Engineer: The surface this nanobody covers on a Bacteroidota arsenate reductase includes an acidic loop, flanking helices and a few hydrophobic side chains.

The target: MEHKKKIEMELKFIYNSNQLKEREALAYIKSLDKHVINELDVHKMNITESQLADLARKLDVEVAGLLDEEKEYYQDNLKGKDLSENDILGIIASHPEVLKTPIVSSHESATFVGSSYDFNNIDLEFSSNKGELSNPDEKDN

The starting nanobody: QLQLVESGGGLVQAGGSMRLSCAASRNIRLYHFGWHRQAPGKQRELVAKIGYRKPSYADSVKGRFTISRDNTKNTVYLQMNSLKVEDTAVYYCAAYDVLTGQDYWGQGTQVTVSS

Analyst: Every structure and binding effect here is computed, not measured. Numbering runs sequentially along each chain rather than by an antibody scheme.

Engineer: What does Y57K in CDR2 do?

Analyst: It is predicted to impair binding severely. Binder Tyr57 rests against target Pro136 and shares a backbone hydrogen bond with target Ser134. With lysine, no reliable pose emerges, perhaps because the ring's packing is lost.

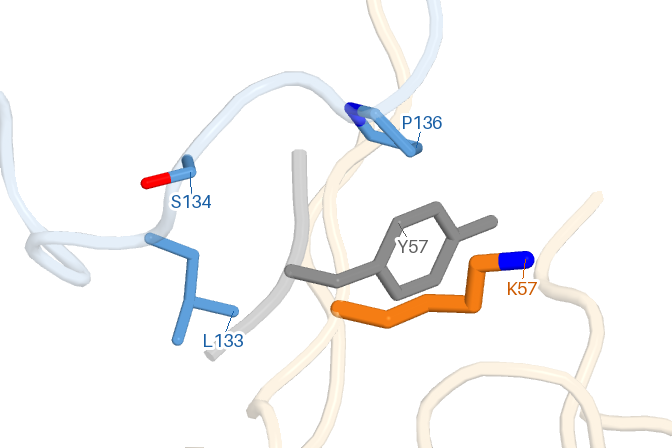
Y57K near target Leu133, Ser134 and Pro136, with the old side chain gray, the new one orange and target residues blue. Here and below, any dashes link polar atoms that lie close in one sampled model; a bond that most other predictions lack is treated as absent in the text.

Engineer: And G51R, in the same loop?

Analyst: It is predicted to be strongly deleterious. Binder Gly51 just grazes target Asp60, and the variant cannot be placed with confidence. There may be no room for a side chain.

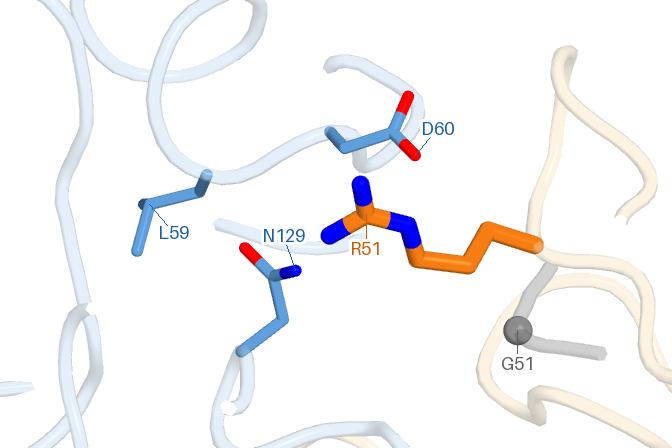
G51R near target Leu59, Asp60 and Asn129.

Engineer: What about L99R in CDR3?

Analyst: This substitution is predicted to improve binding, and the variant becomes the incumbent, our best so far. Leucine lay against target Phe112; arginine forms a salt bridge with target Glu69 and leans on target Lys100. The charge pairing plausibly outweighs a lost hydrogen bond between binder His32 and the target's Leu59 backbone.

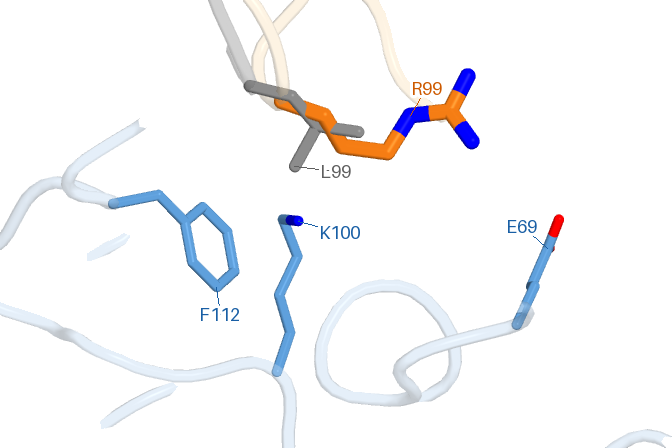
L99R with target Glu69, Lys100 and Phe112.

Engineer: How does G51S fare on that incumbent?

Analyst: It is predicted to diminish binding sharply. The incumbent's Gly51 backbone hydrogen-bonds to target Asp60, whereas serine leaves the pose uncertain. Even a small side chain seems to disturb this loop.

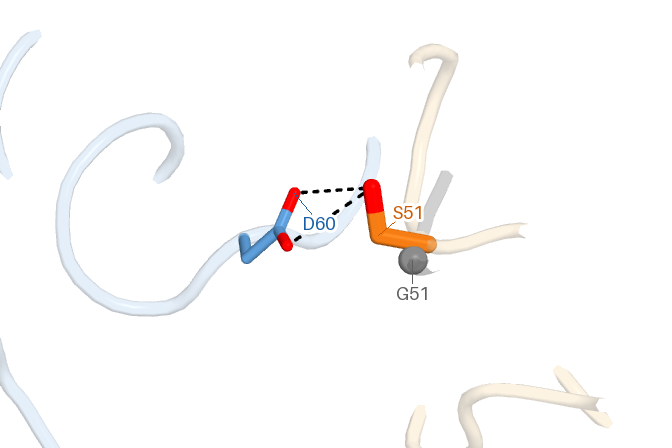
G51S beside target Asp60.

Engineer: And G51P with S56Y, both in CDR2?

Analyst: The pair is predicted to impair binding greatly, with no dependable pose. Proline lacks the amide hydrogen that glycine may offer target Asp60. Binder Ser56 only brushes target Leu133, and its replacement's share is unknown.

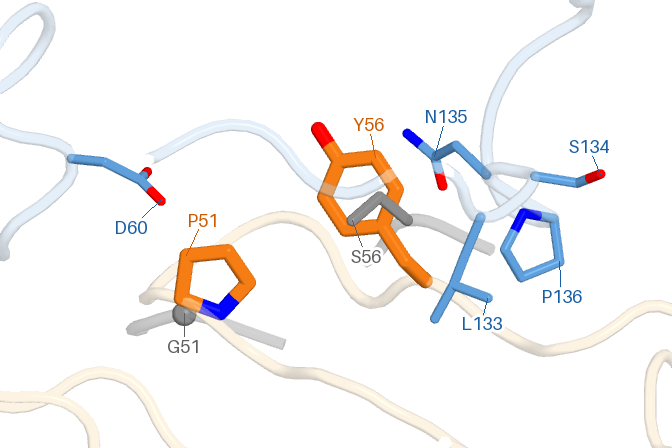
G51P and S56Y near target Asp60, Leu133 and Ser134.

Engineer: What comes of Y52N with Y57F?

Analyst: This round is predicted to be deleterious. Binder Tyr52, in CDR2, holds target Asp60 through backbone hydrogen bonds and lies along Asp60, Val61 and Glu62; binder Tyr57 now merely skims target Leu133. The variant has no clear placement, possibly because asparagine covers less of the loop.

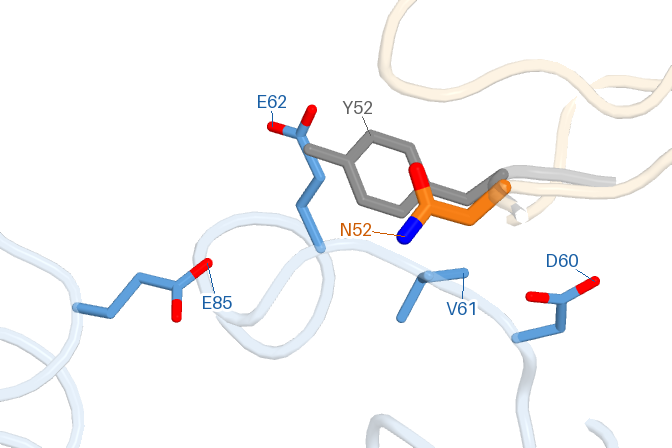
Y52N with target Asp60, Val61 and Glu62.

Engineer: And Y52R with V98I?

Analyst: Together they are predicted to diminish binding heavily, leaving the pose unresolved. Arginine may pack less well than tyrosine along the acidic loop, despite its charge. Alternatively, isoleucine may crowd the spot where CDR3's Val98 meets target Val61 and Phe112.

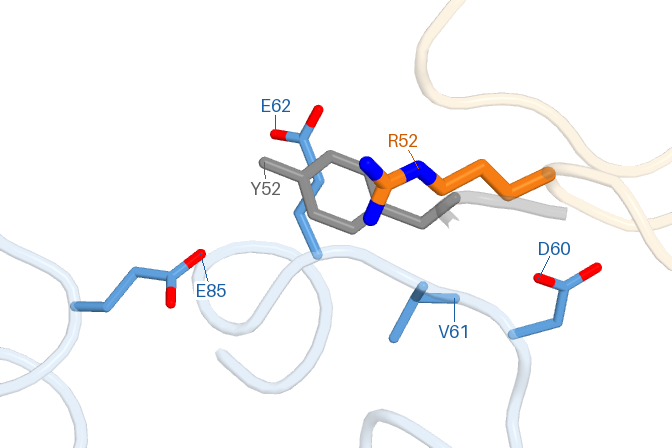
Y52R with target Asp60, Val61 and Glu62.

Engineer: What about R29L with G51Y?

Analyst: The combination is predicted to be highly deleterious, with no trustworthy pose. CDR1's Arg29 rests on target Glu62, where leucine offers no complementary charge, though replacing the glycine beside target Asp60 could suffice to explain the loss.

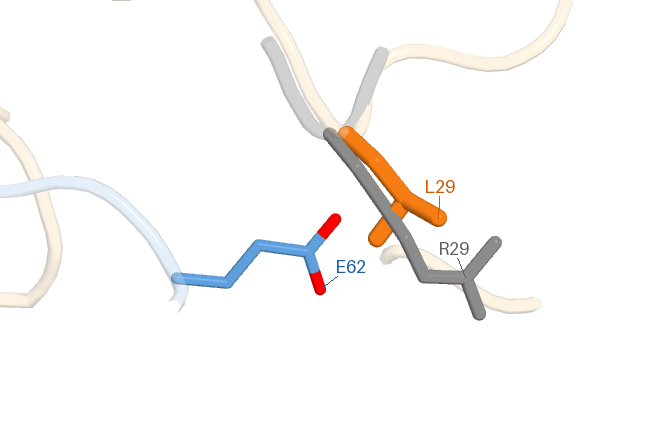
R29L laid onto the incumbent's pose beside target Glu62.

Engineer: How about H32K with P55T?

Analyst: They are predicted to be neutral, so the incumbent stays. The pose shifts, and CDR1's Lys32 hydrogen-bonds to the backbone of target Leu59, where histidine used that of Asp60. Both pack against Asp60, suggesting an even trade. Position 55 in CDR2 has no lasting contact either way.

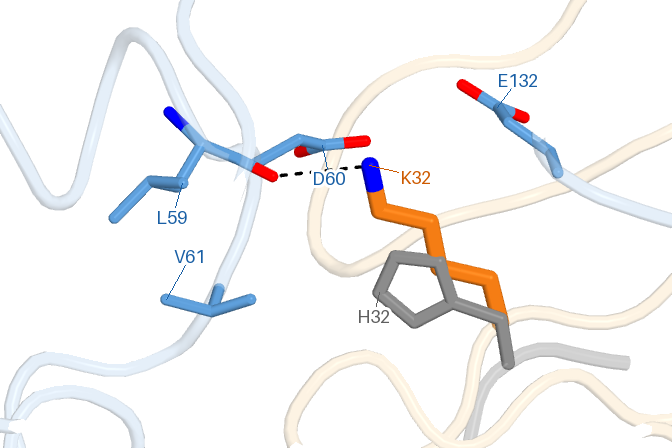
H32K near target Leu59, Asp60 and Val61.

Engineer: And Y52S with R53K?

Analyst: These are predicted to impair binding. Both original CDR2 residues bond to target Asp60 through their backbones, and the variant finds no convincing pose. Losing the ring is a plausible cause, but lysine may contribute.

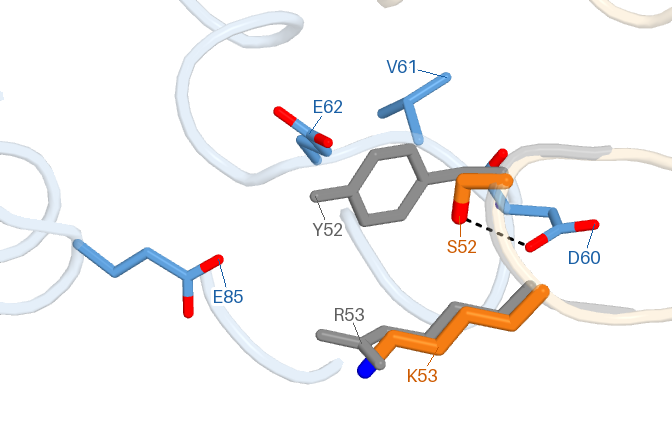
Y52S and R53K near target Asp60, Glu62 and Glu85.

Engineer: What if R53K accompanies G51S?

Analyst: That is predicted to diminish binding drastically. Both positions supply backbone bonds to target Asp60 in the incumbent, and the variant's placement is uncertain. G51S alone fares similarly, so lysine evidently offers no rescue.

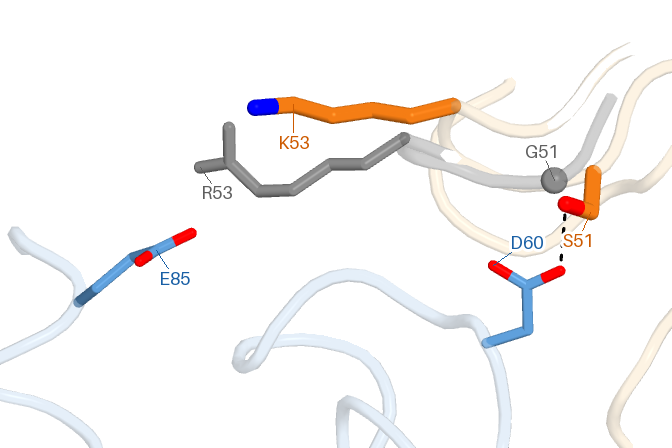
G51S and R53K with target Asp60 and Glu85.

Engineer: And R29D with Y52R?

Analyst: This round is predicted to be very deleterious, yielding no settled pose. Aspartate may repel target Glu62, which binder Arg29 touched, while Y52R again removes the aromatic residue covering that loop.

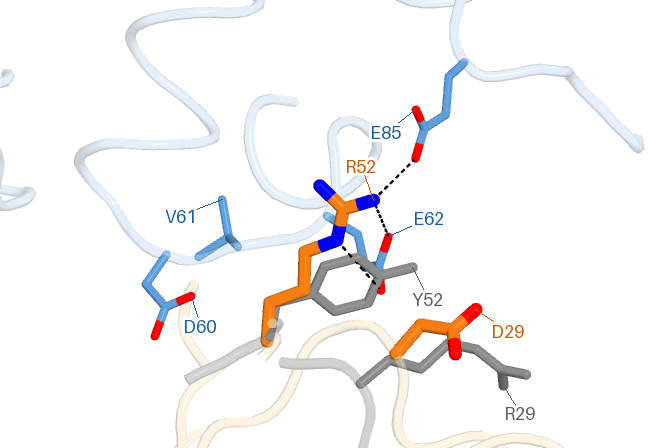
R29D and Y52R near target Asp60, Val61 and Glu62.

Engineer: What does G51H with P55T give?

Analyst: It is predicted to impair binding severely, and no credible pose appears. Binder Pro55 has no steady contact, so the likelier cause is added bulk beside target Asp60, consistent with the other Gly51 substitutions.

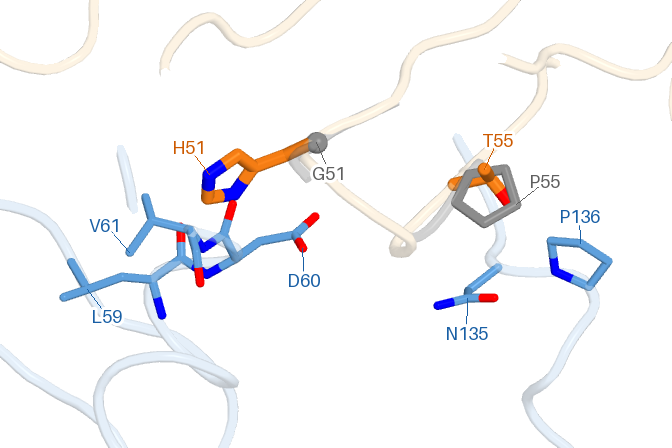
G51H and P55T laid onto the incumbent's pose near target Asp60, Asn135 and Pro136.

Engineer: And P55T with D103F?

Analyst: The pair is predicted to boost binding, and both join L99R in the incumbent. In a shifted pose, CDR3's Phe103 packs against target Leu133, where aspartate had no stable partner. That hydrophobic contact could explain the gain, although binder Thr55, still without steady contact, may reshape CDR2.

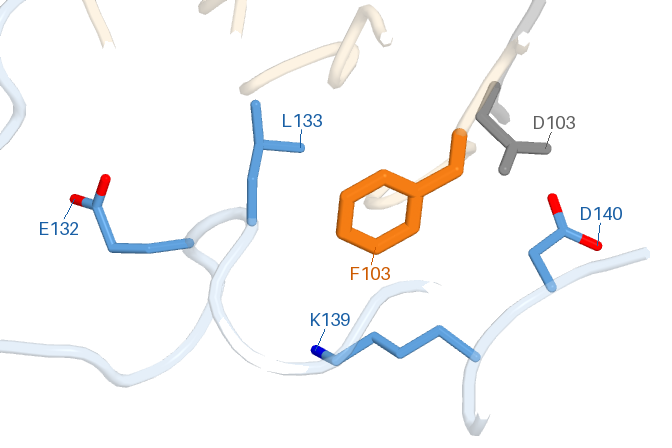
D103F near target Glu132, Leu133 and Lys139.

Engineer: What about K54Y with Q102H?

Analyst: They are predicted to leave binding about unchanged and are not kept. In CDR2, tyrosine lacks Lys54's backbone bond to target Asp60 but packs against target Arg57 and Asp60. Binder Arg53 gains hydrogen bonds to the target backbone at Ala56 and Val61, perhaps compensating. Neither residue at CDR3 position 102 engages consistently.

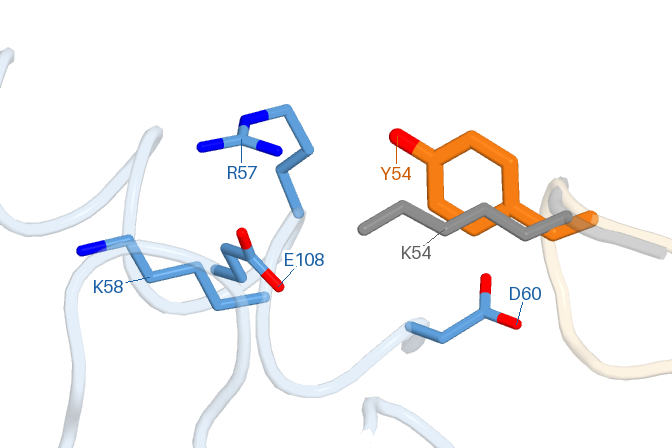
K54Y with target Arg57, Lys58 and Asp60.

Engineer: And F33Y in CDR1 with K49G in CDR2?

Analyst: These are predicted to diminish binding. Binder position 33 loses its faint touch on target Leu133, while position 49 goes from grazing target Glu132 to grazing Leu133. Such marginal contacts explain little. The pose shift may matter more: binder Leu30 and His32 stop packing against target Gly65 and Asp60, respectively, although His32 gains a bond to the target's Leu59 backbone.

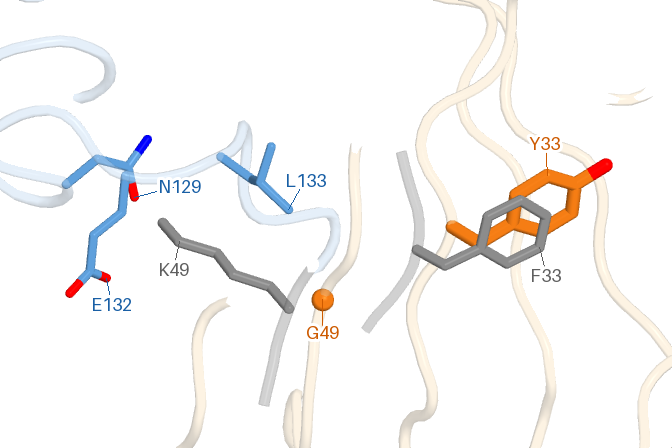
F33Y and K49G near target Asn129, Glu132 and Leu133.

Engineer: How does K54R with R99N do?

Analyst: It is predicted to be deleterious. Binder Arg54 keeps lysine's contacts with target Asp60 and adds a bond to the target's Arg57 backbone. Binder Asn99 still meets target Lys100 but loses the Glu69 salt bridge and Phe112 packing, and binder Leu30 leaves target Gly65. Losing arginine's reach and charge in CDR3 probably dominates.

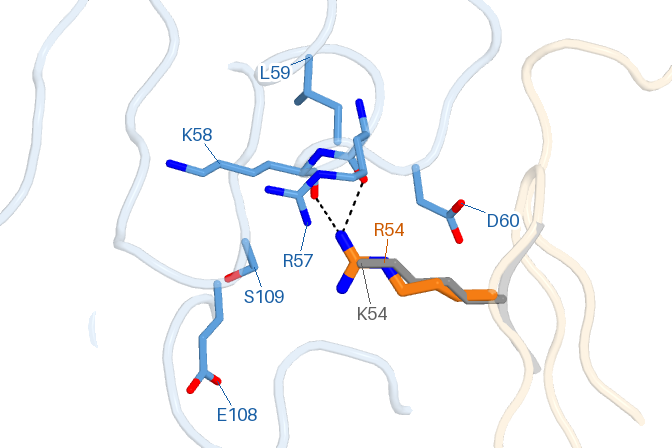
K54R near target Arg57, Asp60 and Glu108.

Engineer: And Y52W with G101H?

Analyst: This round is predicted to improve binding greatly, giving a new incumbent. Binder Trp52 keeps tyrosine's contacts with target Asp60, Val61 and Glu62, with a broader ring. CDR3's His101 hydrogen-bonds to the backbone of target Phe112, where glycine had no steady contact. The pose shifts, and binder Arg99 gains a bond to the target's Gly65 backbone. Neither substitution can be credited separately.

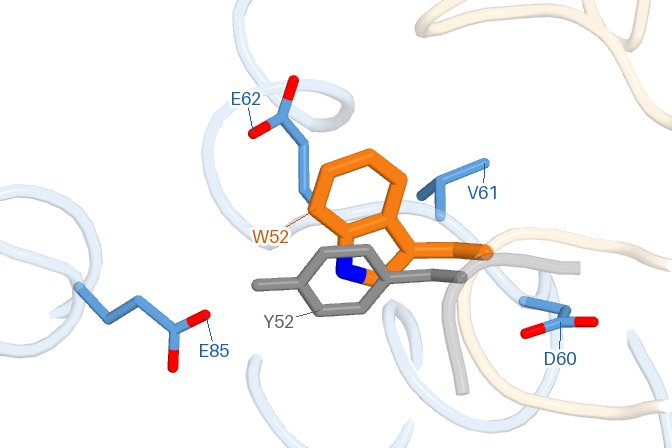
Y52W with target Asp60, Val61 and Glu62.

Engineer: Which design ranks highest overall?

Analyst: The one carrying Y52W, P55T, L99R, G101H and D103F, predicted to bind far better than the start, with a confidently modelled interface.

Its sequence: QLQLVESGGGLVQAGGSMRLSCAASRNIRLYHFGWHRQAPGKQRELVAKIGWRKTSYADSVKGRFTISRDNTKNTVYLQMNSLKVEDTAVYYCAAYDVRTHQFYWGQGTQVTVSS

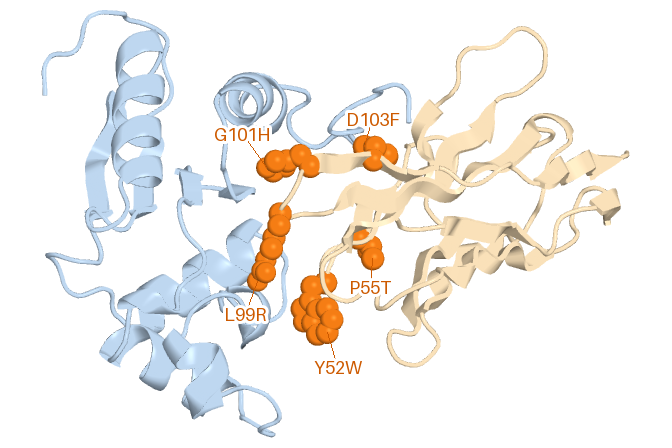
The final complex, target pale blue and binder pale orange, with side chains that differ from the start as orange spheres.

Engineer: What does this target want from a binder?

Analyst: The predictions favor a CDR2 whose backbone grips target Asp60, with glycine at binder position 51 and a large aromatic at 52. Around it, they favor arginines paired with acids: binder Arg29, Arg53 and Arg99 with target Glu62, Glu85 and Glu69, respectively. At target Phe112, binder Val98 supplies compact hydrophobic packing and His101 a hydrogen bond to the backbone. Binder Thr55 and Phe103 are favored as a pair, though neither is among the final pose's main contacts.

They disfavor replacing binder Gly51 or putting lysine at 57. On the less direct evidence of paired substitutions, they also disfavor a nonaromatic residue at binder position 52 and a short, neutral one at 99.